Biochemist: How does the starting design, a 69-residue minibinder, sit on its target, a Rieske domain-containing protein from Corynebacterium?

Target sequence: MTHLVLIAAVDELSPGTIRVFPREDTGLGAPLALVRDLNGEFHAVEDSCPHVGASFGRGVVHPDAVIECPLHHGLWCLRSGDAVRYPARTPAKIRRVEVREGGVWVSAGG

Starting binder sequence: GIRAIIADENFGMFYDEKKETLYFVEDGKVHPQKNQSKEILKYSLDNPKVDEKYLEYFIKIFLEYLKQQ

Computed backbone of the complex, before any changes:
């Protein structure tokens, strides 16, 4: 059974921002990038760009829930993990996010 | 025209408006890609990240590629 972990309050992130949580802060077995997209929806991705392992933390949030890695500027879909633009090829590792009672909850694995 | 969208230490990206094609410059090589989301493309064109320090390097590689096409 998958469990949810409270990661942040909703008001901790403005739309279009990224906050990185190291492995030890989340209990998720991997570091996490929590992203609030340009429409205000929350997304979670393991904080290791599938291209060469760079953090998404200083990346860019694009329209349609797409995140840009800051190192080589690959684009990934935050809903599916799918690669959107070169040099992205391998899917990003997306985690399920739920917003409840002003909190942002992310699925635990592992 | 040709638009420079990204130029930094590791990466160059140019958009040819006529051919509607993105060109990515990495490791001295050029990679073309078509069929981009219009919204993402517009966002990228409106928010360029071009460092003049690296731009000339990538322009030379890109123009040489275009000459050979």
């Amino acid at each position: 059974m998958t469990h949810l972990v409270l990661i942040a309050a909703v008001d901790e992130l403005s739309p279009g921002t990224i906050r990185v949580f190291p492995r030890e802060d989340t209990g998720l077995g991997a570091p996490l990038a929590l992203v609030r997209d340009l429409n205000g929806e929350f997304h979670a991705v393991e904080d290791s760009c599938p291209h060469v392992g760079a953090s998404f933390g200083r990346g860019v949030v694009h329209p349609d829930a797409v995140i840009e890695c800051p190192l080589h500027h690959g684009l990934w879909c935050l809903r599916s993990g799918d690669a959107v633009r070169y040099p992205a090829r391998t899917p990003a590792k997306i985690r399920r996010v739920e917003v409840r009672e002003g909190g942002v909850w992310v699925s635990a694995g592992g | 025209g040709i638009r420079a969208i990204i130029a930094d230490e590791n990466f160059g990206m140019f958009y040819d408006e006529k051919k509607e094609t993105l060109y990515f410059v990495e490791d001295g090589k050029v990679h073309p890609q078509k069929n981009q989301s219009k919204e993402i493309l517009k966002y990228s064109l409106d928010n360029p990240k071009v460092d003049e320090k690296y731009l000339e390097y990538f322009i030379k590689i890109f123009l040489e590629y275009l000459k050979q096409q």

Structural biologist: All structures and binding effects here come from prediction, not laboratory measurement. The binder's strands, including Phe11, Phe24 and His31, cover the target's His72, His73 and Arg85 to Pro87. Its first helix lays Ile40 and Tyr43 against the target's His62, Pro63 and Val66.

Biochemist: Trial 1 gives the binder tryptophan in place of both Asn35 and Ile40, arginine in place of Tyr43 and alanine in place of Ser44. What's that likely to do to binding?

Structural biologist: Likely enhance it, making this the current lead. The pose shifts. Position 40 leaves the target's Val66 to rest on His73 and hydrogen-bond to its backbone. Arg43 leaves the target's His62 and Pro63 for Val60 and a salt bridge with Glu68. Ala44 trades a hydrogen bond to the target's Arg85 for contact with His73, while Trp35 grazes Arg85. No replacement can be credited alone.

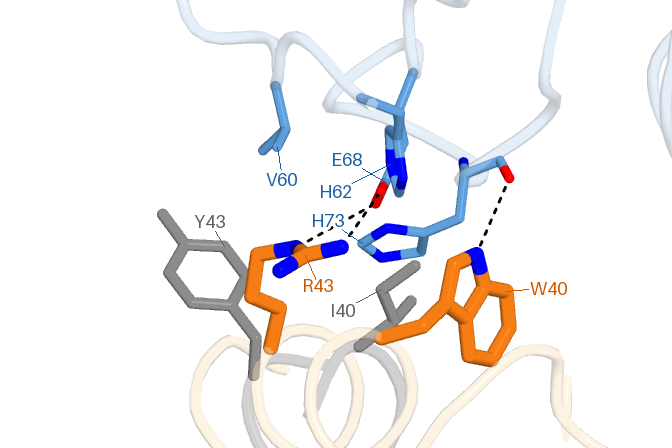
Overlay of arginine in place of Tyr43 and tryptophan in place of Ile40, old side chains gray and new orange, with target Val60, His62, Glu68 and His73 blue. Each close-up shows one of several predicted models, with close polar atoms joined by dashes; the text follows the consensus of the predictions, so the two can differ.

Biochemist: Trial 2 has tyrosine in place of Phe11, glutamine in place of His31, valine in place of Gln33 and phenylalanine in place of Arg43. Tighter or looser than the current lead?

Structural biologist: Much looser, by prediction, with no reliable pose. In the lead, Phe11 nestles against the target's His51, His72 and Pro87, while His31 and Gln33 hold Tyr86. Valine's side chain cannot hydrogen-bond and phenylalanine cannot form a salt bridge, so several losses may combine.

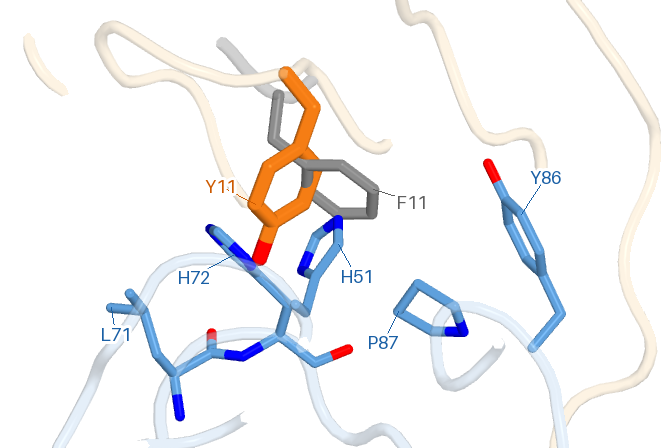
Overlay of tyrosine in place of Phe11, near target His51, His72 and Pro87.

Biochemist: Would trial 3, serine in place of Asp8 and tryptophan in place of Phe11, be worth keeping?

Structural biologist: No, predicted binding declines sharply and no dependable pose emerges. Serine may be too short for Asp8's hydrogen bond to the target's His72, and tryptophan may crowd the space Phe11 fills.

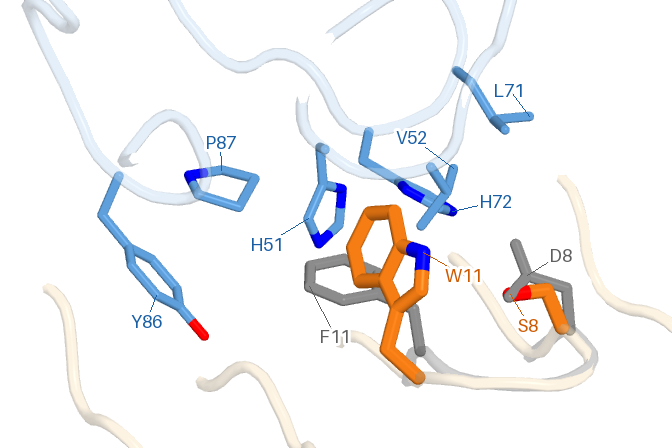
Overlay of tryptophan in place of Phe11 and serine in place of Asp8, near target His51, His72 and Pro87.

Biochemist: Evaluate trial 4: phenylalanine in place of Glu26 and asparagine in place of Gln36.

Structural biologist: Predicted affinity decreases greatly, and the placement is uncertain. Glu26 hydrogen-bonds to the target's His51 and Tyr86, which a phenyl ring cannot do. Shortening Gln36 may also cost its contact with the target's Leu75 and Arg85.

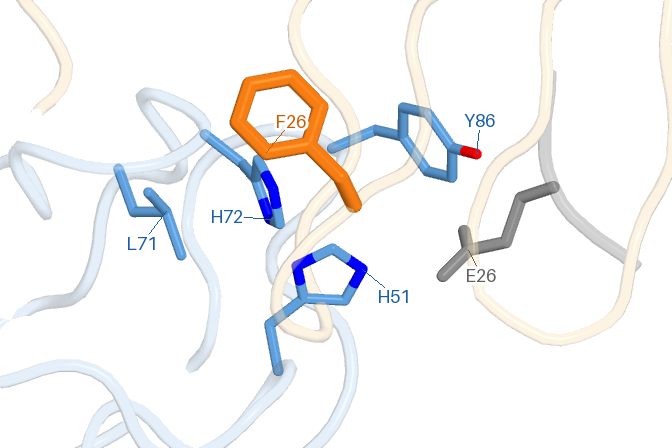
Overlay of phenylalanine in place of Glu26, near target His51 and Tyr86.

Biochemist: How does trial 5, proline in place of Ile6 and tryptophan in place of Arg43, compare with the current lead?

Structural biologist: It falls far short in predicted affinity, without a trustworthy pose. Proline lacks a backbone NH and may distort the strand that holds Ile6 against the target's His72. Tryptophan also forfeits the salt bridge to the target's Glu68.

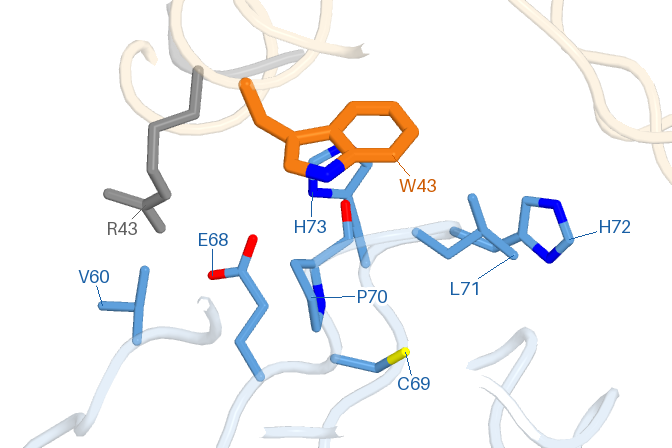
Overlay of tryptophan in place of Arg43, near target Val60, Glu68 and His73.

Biochemist: Trial 6 puts asparagine in place of Lys19, serine in place of Pro32 and tyrosine in place of both Trp40 and Arg43. What's the likely effect on binding?

Structural biologist: It likely improves, and this becomes the current lead. Tyr40 leaves the target's His73 to lie against His62, Pro63, Val66 and Leu75, hydrogen-bonding to Pro63's backbone and, through its own backbone, to Arg85. The restored Tyr43 covers the target's Val60, Glu68 and His73, so the salt bridge is dispensable. Positions 19 and 32 make no lasting contact, which suggests, without proving, that the tyrosines are responsible.

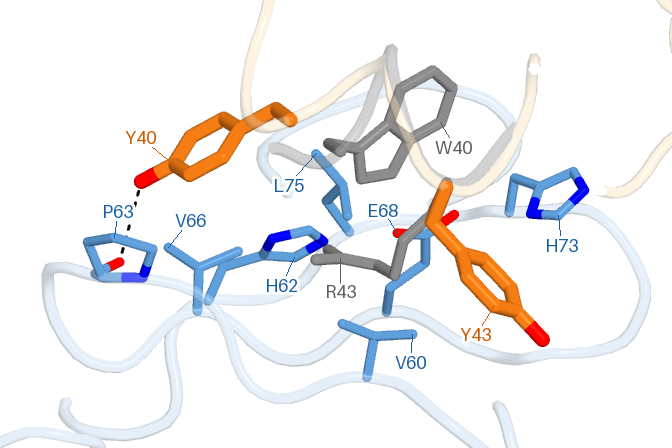
Overlay of tyrosine in place of Trp40 and Arg43, near target Val60, His62, Pro63, Val66, Glu68, His73 and Leu75.

Biochemist: Trial 7 has isoleucine in place of Phe11, tryptophan in place of Phe24, methionine in place of Glu39 and glutamate in place of Tyr43. A tighter or looser binder?

Structural biologist: Far looser, as modelled, with no credible pose. Phe24's contact with the target's Tyr86 and Glu39's with Pro63 may be disturbed. The rings at 11 and 43 are gone too, and the new glutamate could repel the target's Glu68.

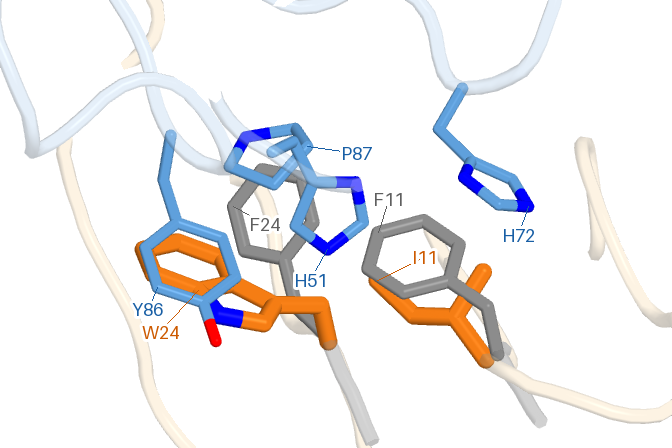
Overlay of isoleucine in place of Phe11 and tryptophan in place of Phe24, near target His51, His72, Tyr86 and Pro87.

Biochemist: Is trial 8, glutamate in place of Ile6 and tryptophan in place of Phe24, worth adopting?

Structural biologist: No, computed binding drops steeply and the pose is unresolved. Glutamate puts a charge where Ile6 lies against the target's His72 and His73, and tryptophan may be too bulky beside its Tyr86.

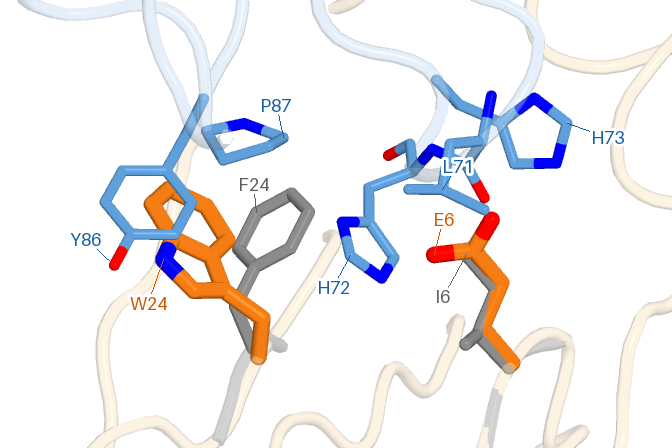
Overlay of glutamate in place of Ile6 and tryptophan in place of Phe24, near target His72, His73 and Tyr86.

Biochemist: Assess trial 9: valine in place of Ile6 and histidine in place of Phe58.

Structural biologist: Predicted affinity increases, so this is now the current lead. The contacts don't explain why. Val6 only brushes the target's Leu71, His72 and His73, Phe11 loses contact with the target's Tyr86, and position 58 stays off the interface.

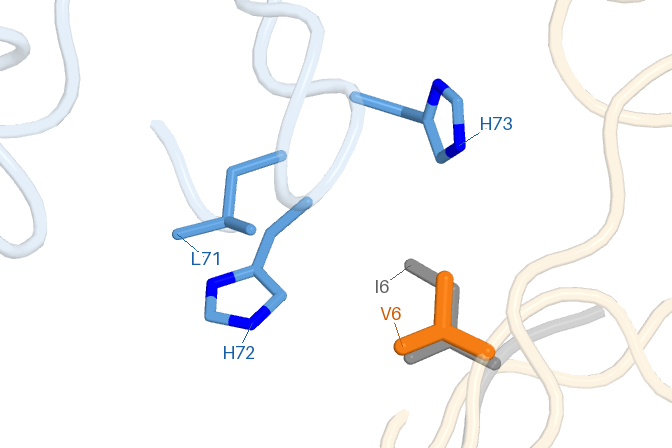
Close-up of valine in place of Ile6, near target Leu71, His72 and His73.

Biochemist: Trial 10 has methionine in place of Leu22, tyrosine in place of Phe24, tryptophan in place of Tyr40 and isoleucine in place of Ala44. How does it compare?

Structural biologist: It is predicted to fall well behind. Trp40 moves to the target's Val60 and Glu68, abandoning Tyr40's patch and perhaps displacing Tyr43, which loses Val60. Met22 lets go of the target's Arg85 and Ile44 only skims His73, though Tyr24 keeps Tyr86. Tryptophan at 40 belonged to an earlier lead, so its surroundings probably matter.

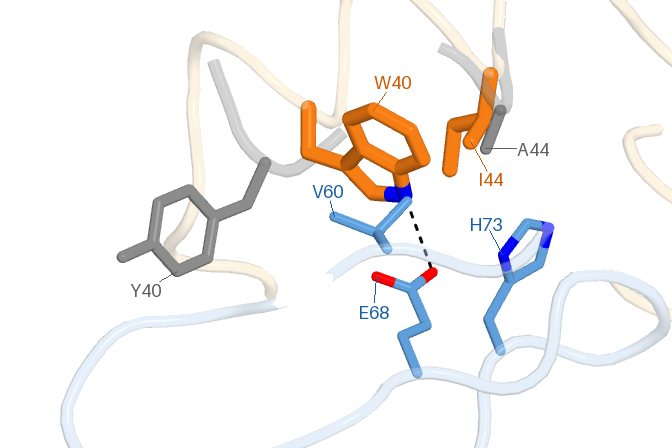
Overlay of tryptophan in place of Tyr40 and isoleucine in place of Ala44, near target Val60, Glu68 and His73.

Biochemist: Trial 11 puts glutamate in place of Val6, alanine in place of Glu26, arginine in place of Gln33 and phenylalanine in place of Tyr43. What's likely to happen to binding?

Structural biologist: It likely diminishes greatly, and no convincing pose appears. Alanine cannot make Glu26's hydrogen bonds, and arginine brings a like charge toward the target's Arg85, where Gln33 rests. The added charge at 6 and missing hydroxyl at 43 may contribute.

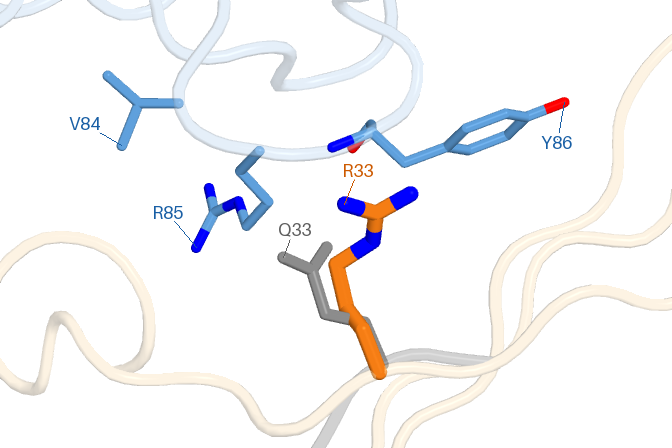
Overlay of arginine in place of Gln33, near target Val84, Arg85 and Tyr86.

Biochemist: Trial 12 gives the binder leucine in place of Phe62 and glutamate in place of Leu63. Tighter or looser?

Structural biologist: Tighter, by prediction, and it becomes the current lead. Both positions lie in the binder's second helix, with no persistent target contact before or after, so the interface offers no explanation.

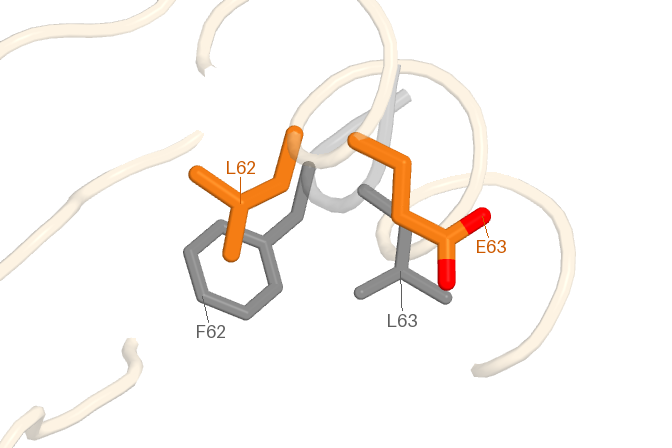
Close-up of leucine in place of Phe62 and glutamate in place of Leu63, with no target residue near enough to draw.

Biochemist: Trial 13 has tyrosine in place of Phe11, glutamine in place of Glu39, serine in place of Tyr40 and glutamate in place of Lys49. Worth keeping?

Structural biologist: No, predicted binding declines heavily. Ser40 hydrogen-bonds to the target's Glu68 and Arg85 but leaves Pro63, Val66 and Leu75. Glu49 loses lysine's hydrogen bond to the backbone of the target's Pro70. Tyr11 trades the target's His51 for Tyr86 and a bond to His72's backbone, while Gln39 keeps Pro63. The new bonds apparently cannot offset the losses.

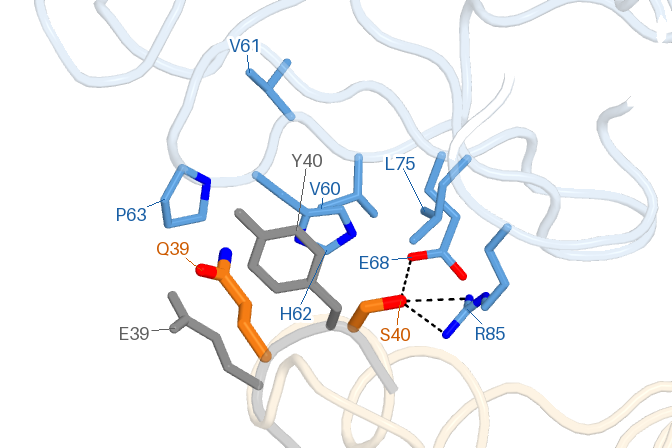
Close-up of serine in place of Tyr40 and glutamine in place of Glu39, near target His62, Pro63, Glu68 and Arg85.

Biochemist: Evaluate trial 14: tryptophan in place of Val6 and serine in place of Met13.

Structural biologist: Expected affinity decreases sharply, with no secure pose. Tryptophan may not fit beside the target's Leu71 and His72, and serine probably cannot reach His73 as methionine does.

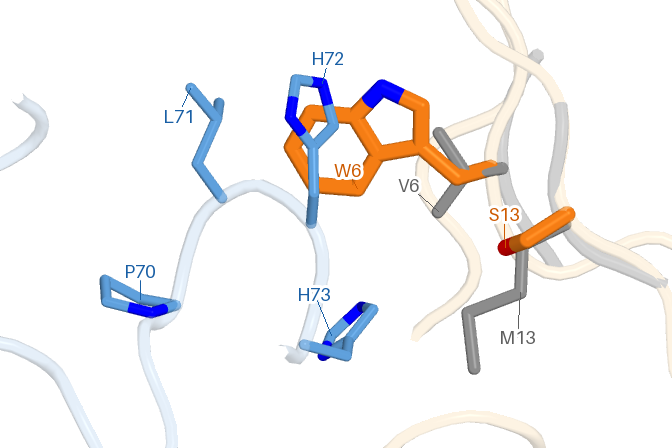
Overlay of tryptophan in place of Val6 and serine in place of Met13, near target Leu71, His72 and His73.

Biochemist: How does trial 15, leucine in place of both Val6 and Tyr40, measure up?

Structural biologist: Far below the current lead in predicted affinity. Leu6 settles on the target's His72. Leu40 keeps the target's His62 and Leu75 but loses Val66 and the hydrogen bonds to Pro63, Asp64 and Arg85. Hydrophobicity alone seems insufficient there.

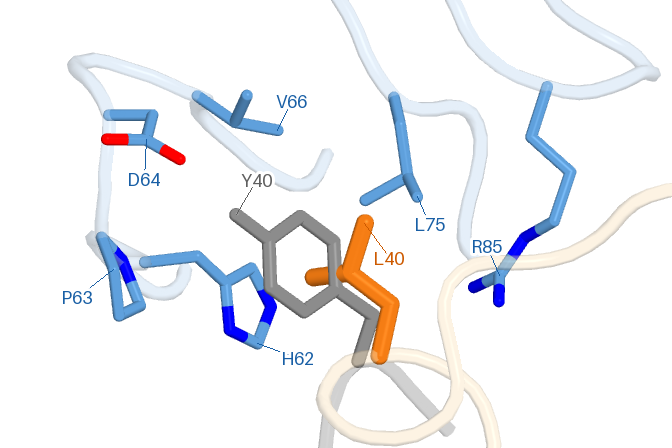
Close-up of leucine in place of Tyr40, near target His62, Pro63, Asp64, Val66, Leu75 and Arg85.

Biochemist: Trial 16 has tyrosine in place of both Val6 and Glu26, serine in place of Asp8 and isoleucine in place of Leu41. What's that likely to do to binding?

Structural biologist: Likely weaken it severely, with the placement left in doubt. Leu41 only grazes the target's Arg85, so I suspect the added bulk at 6, or removing the carboxylates that hydrogen-bond to the target's His51, His72 and Tyr86.

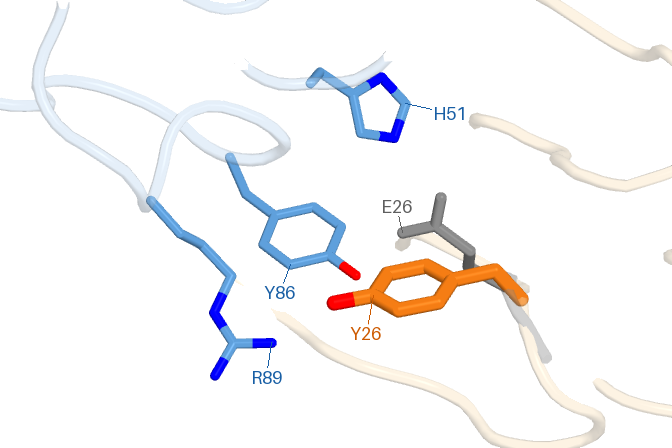
Overlay of tyrosine in place of Glu26, near target His51, Tyr86 and Arg89.

Biochemist: With asparagine in place of Val6 and leucine in place of Phe11, is trial 17 tighter or looser?

Structural biologist: Much looser, in the prediction. Asn6 makes no lasting contact, and Leu11 leaves the target's His51, His72 and Pro87, merely brushing Tyr86. Leucine seems a poor substitute for a flat ring among those rings.

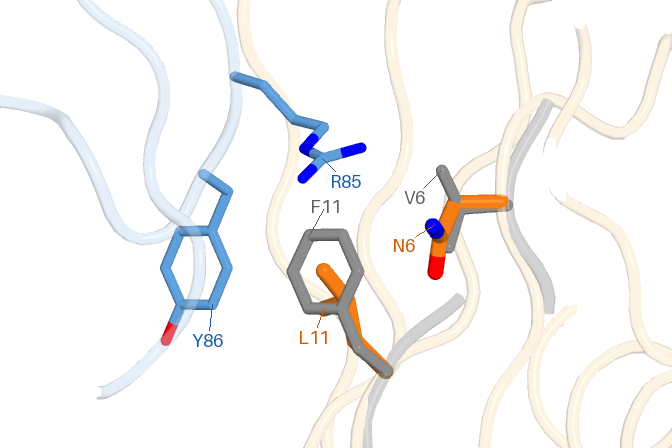
Overlay of leucine in place of Phe11 and asparagine in place of Val6, near target Arg85 and Tyr86.

Biochemist: Would trial 18, serine in place of Leu41 and histidine in place of Lys49, be worth adopting?

Structural biologist: No, modelled binding declines steeply. Ser41 still grazes the target's Arg85, but His49, shorter than lysine, loses the hydrogen bond to Pro70's backbone. Elsewhere, Trp35 loses the target's Leu75 and Arg85, and Gln33 its bond to Tyr86's backbone, suggesting a wider disturbance.

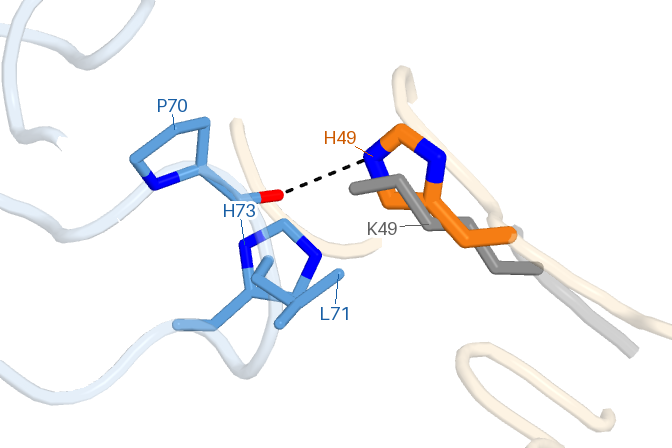
Close-up of histidine in place of Lys49, near target Pro70, Leu71 and His73.

Biochemist: Assess trial 19: threonine in place of Ile5, arginine in place of Phe11, tyrosine in place of Phe24 and lysine in place of Tyr43.

Structural biologist: Predicted affinity decreases greatly, and no reliable pose forms. Ile5 only skims the target's His73, and tyrosine at 24 can keep contact with its Tyr86. Arginine at 43 served in an earlier lead, so I most suspect the charge put into Phe11's niche, though nothing isolates it.

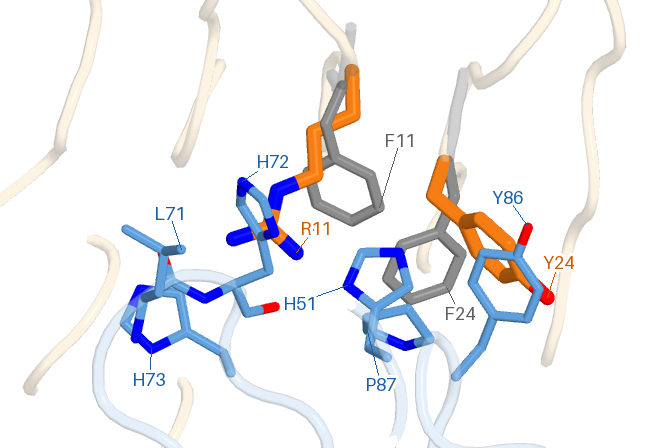
Overlay of arginine in place of Phe11 and tyrosine in place of Phe24, near target His51, His72, Tyr86 and Pro87.

Biochemist: Which design comes out best overall?

Structural biologist: That of trial 12, which also carries forward trials 1, 6 and 9. It is predicted to bind far better than the start, with a confidently modelled interface.

Final binder sequence: GIRAIVADENFGMFYDEKNETLYFVEDGKVHSQKWQSKEYLKYALDNPKVDEKYLEYHIKILEEYLKQQ

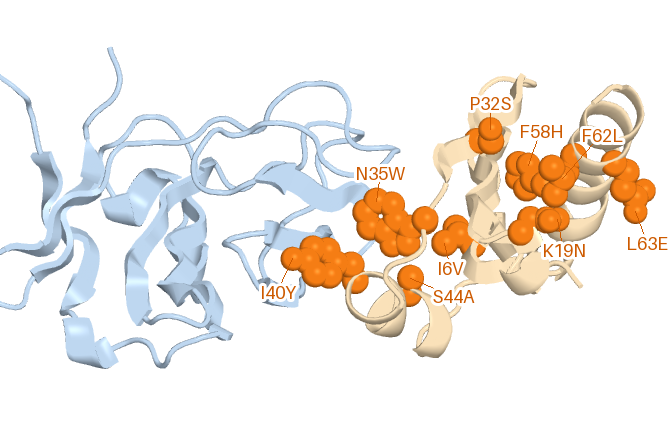
The whole final complex, target pale blue and binder pale orange, with side chains that differ from the start as orange spheres.

Biochemist: What does this target want from a binder?

Structural biologist: The predictions favor aromatic rings flanked by hydrogen bonds, although replacements always came in groups, so each preference is an inference. On the binder's helix, they favor tyrosine at 40, covering the target's His62, Pro63, Val66 and Leu75 while hydrogen-bonding nearby, and tyrosine at 43 over Val60, Glu68 and His73. On the strands, they favor phenylalanine at 11, among the target's His51, His72 and Pro87, with Phe24 and His31 against its Tyr86.

Around these, the favored polar contacts are the binder's Asp8 to the target's His72, Glu26 to His51 and Tyr86, Gln33 to the backbones of Val84 and Tyr86, and Lys49 to the backbone of Pro70. The binder's Met13 and Ala44 cover the target's His73, and Trp35 its Leu75 and Arg85.

The predictions argue against replacing the binder's Phe11, shrinking Tyr40, removing the carboxylates at 8 and 26, or straying from valine or isoleucine at 6.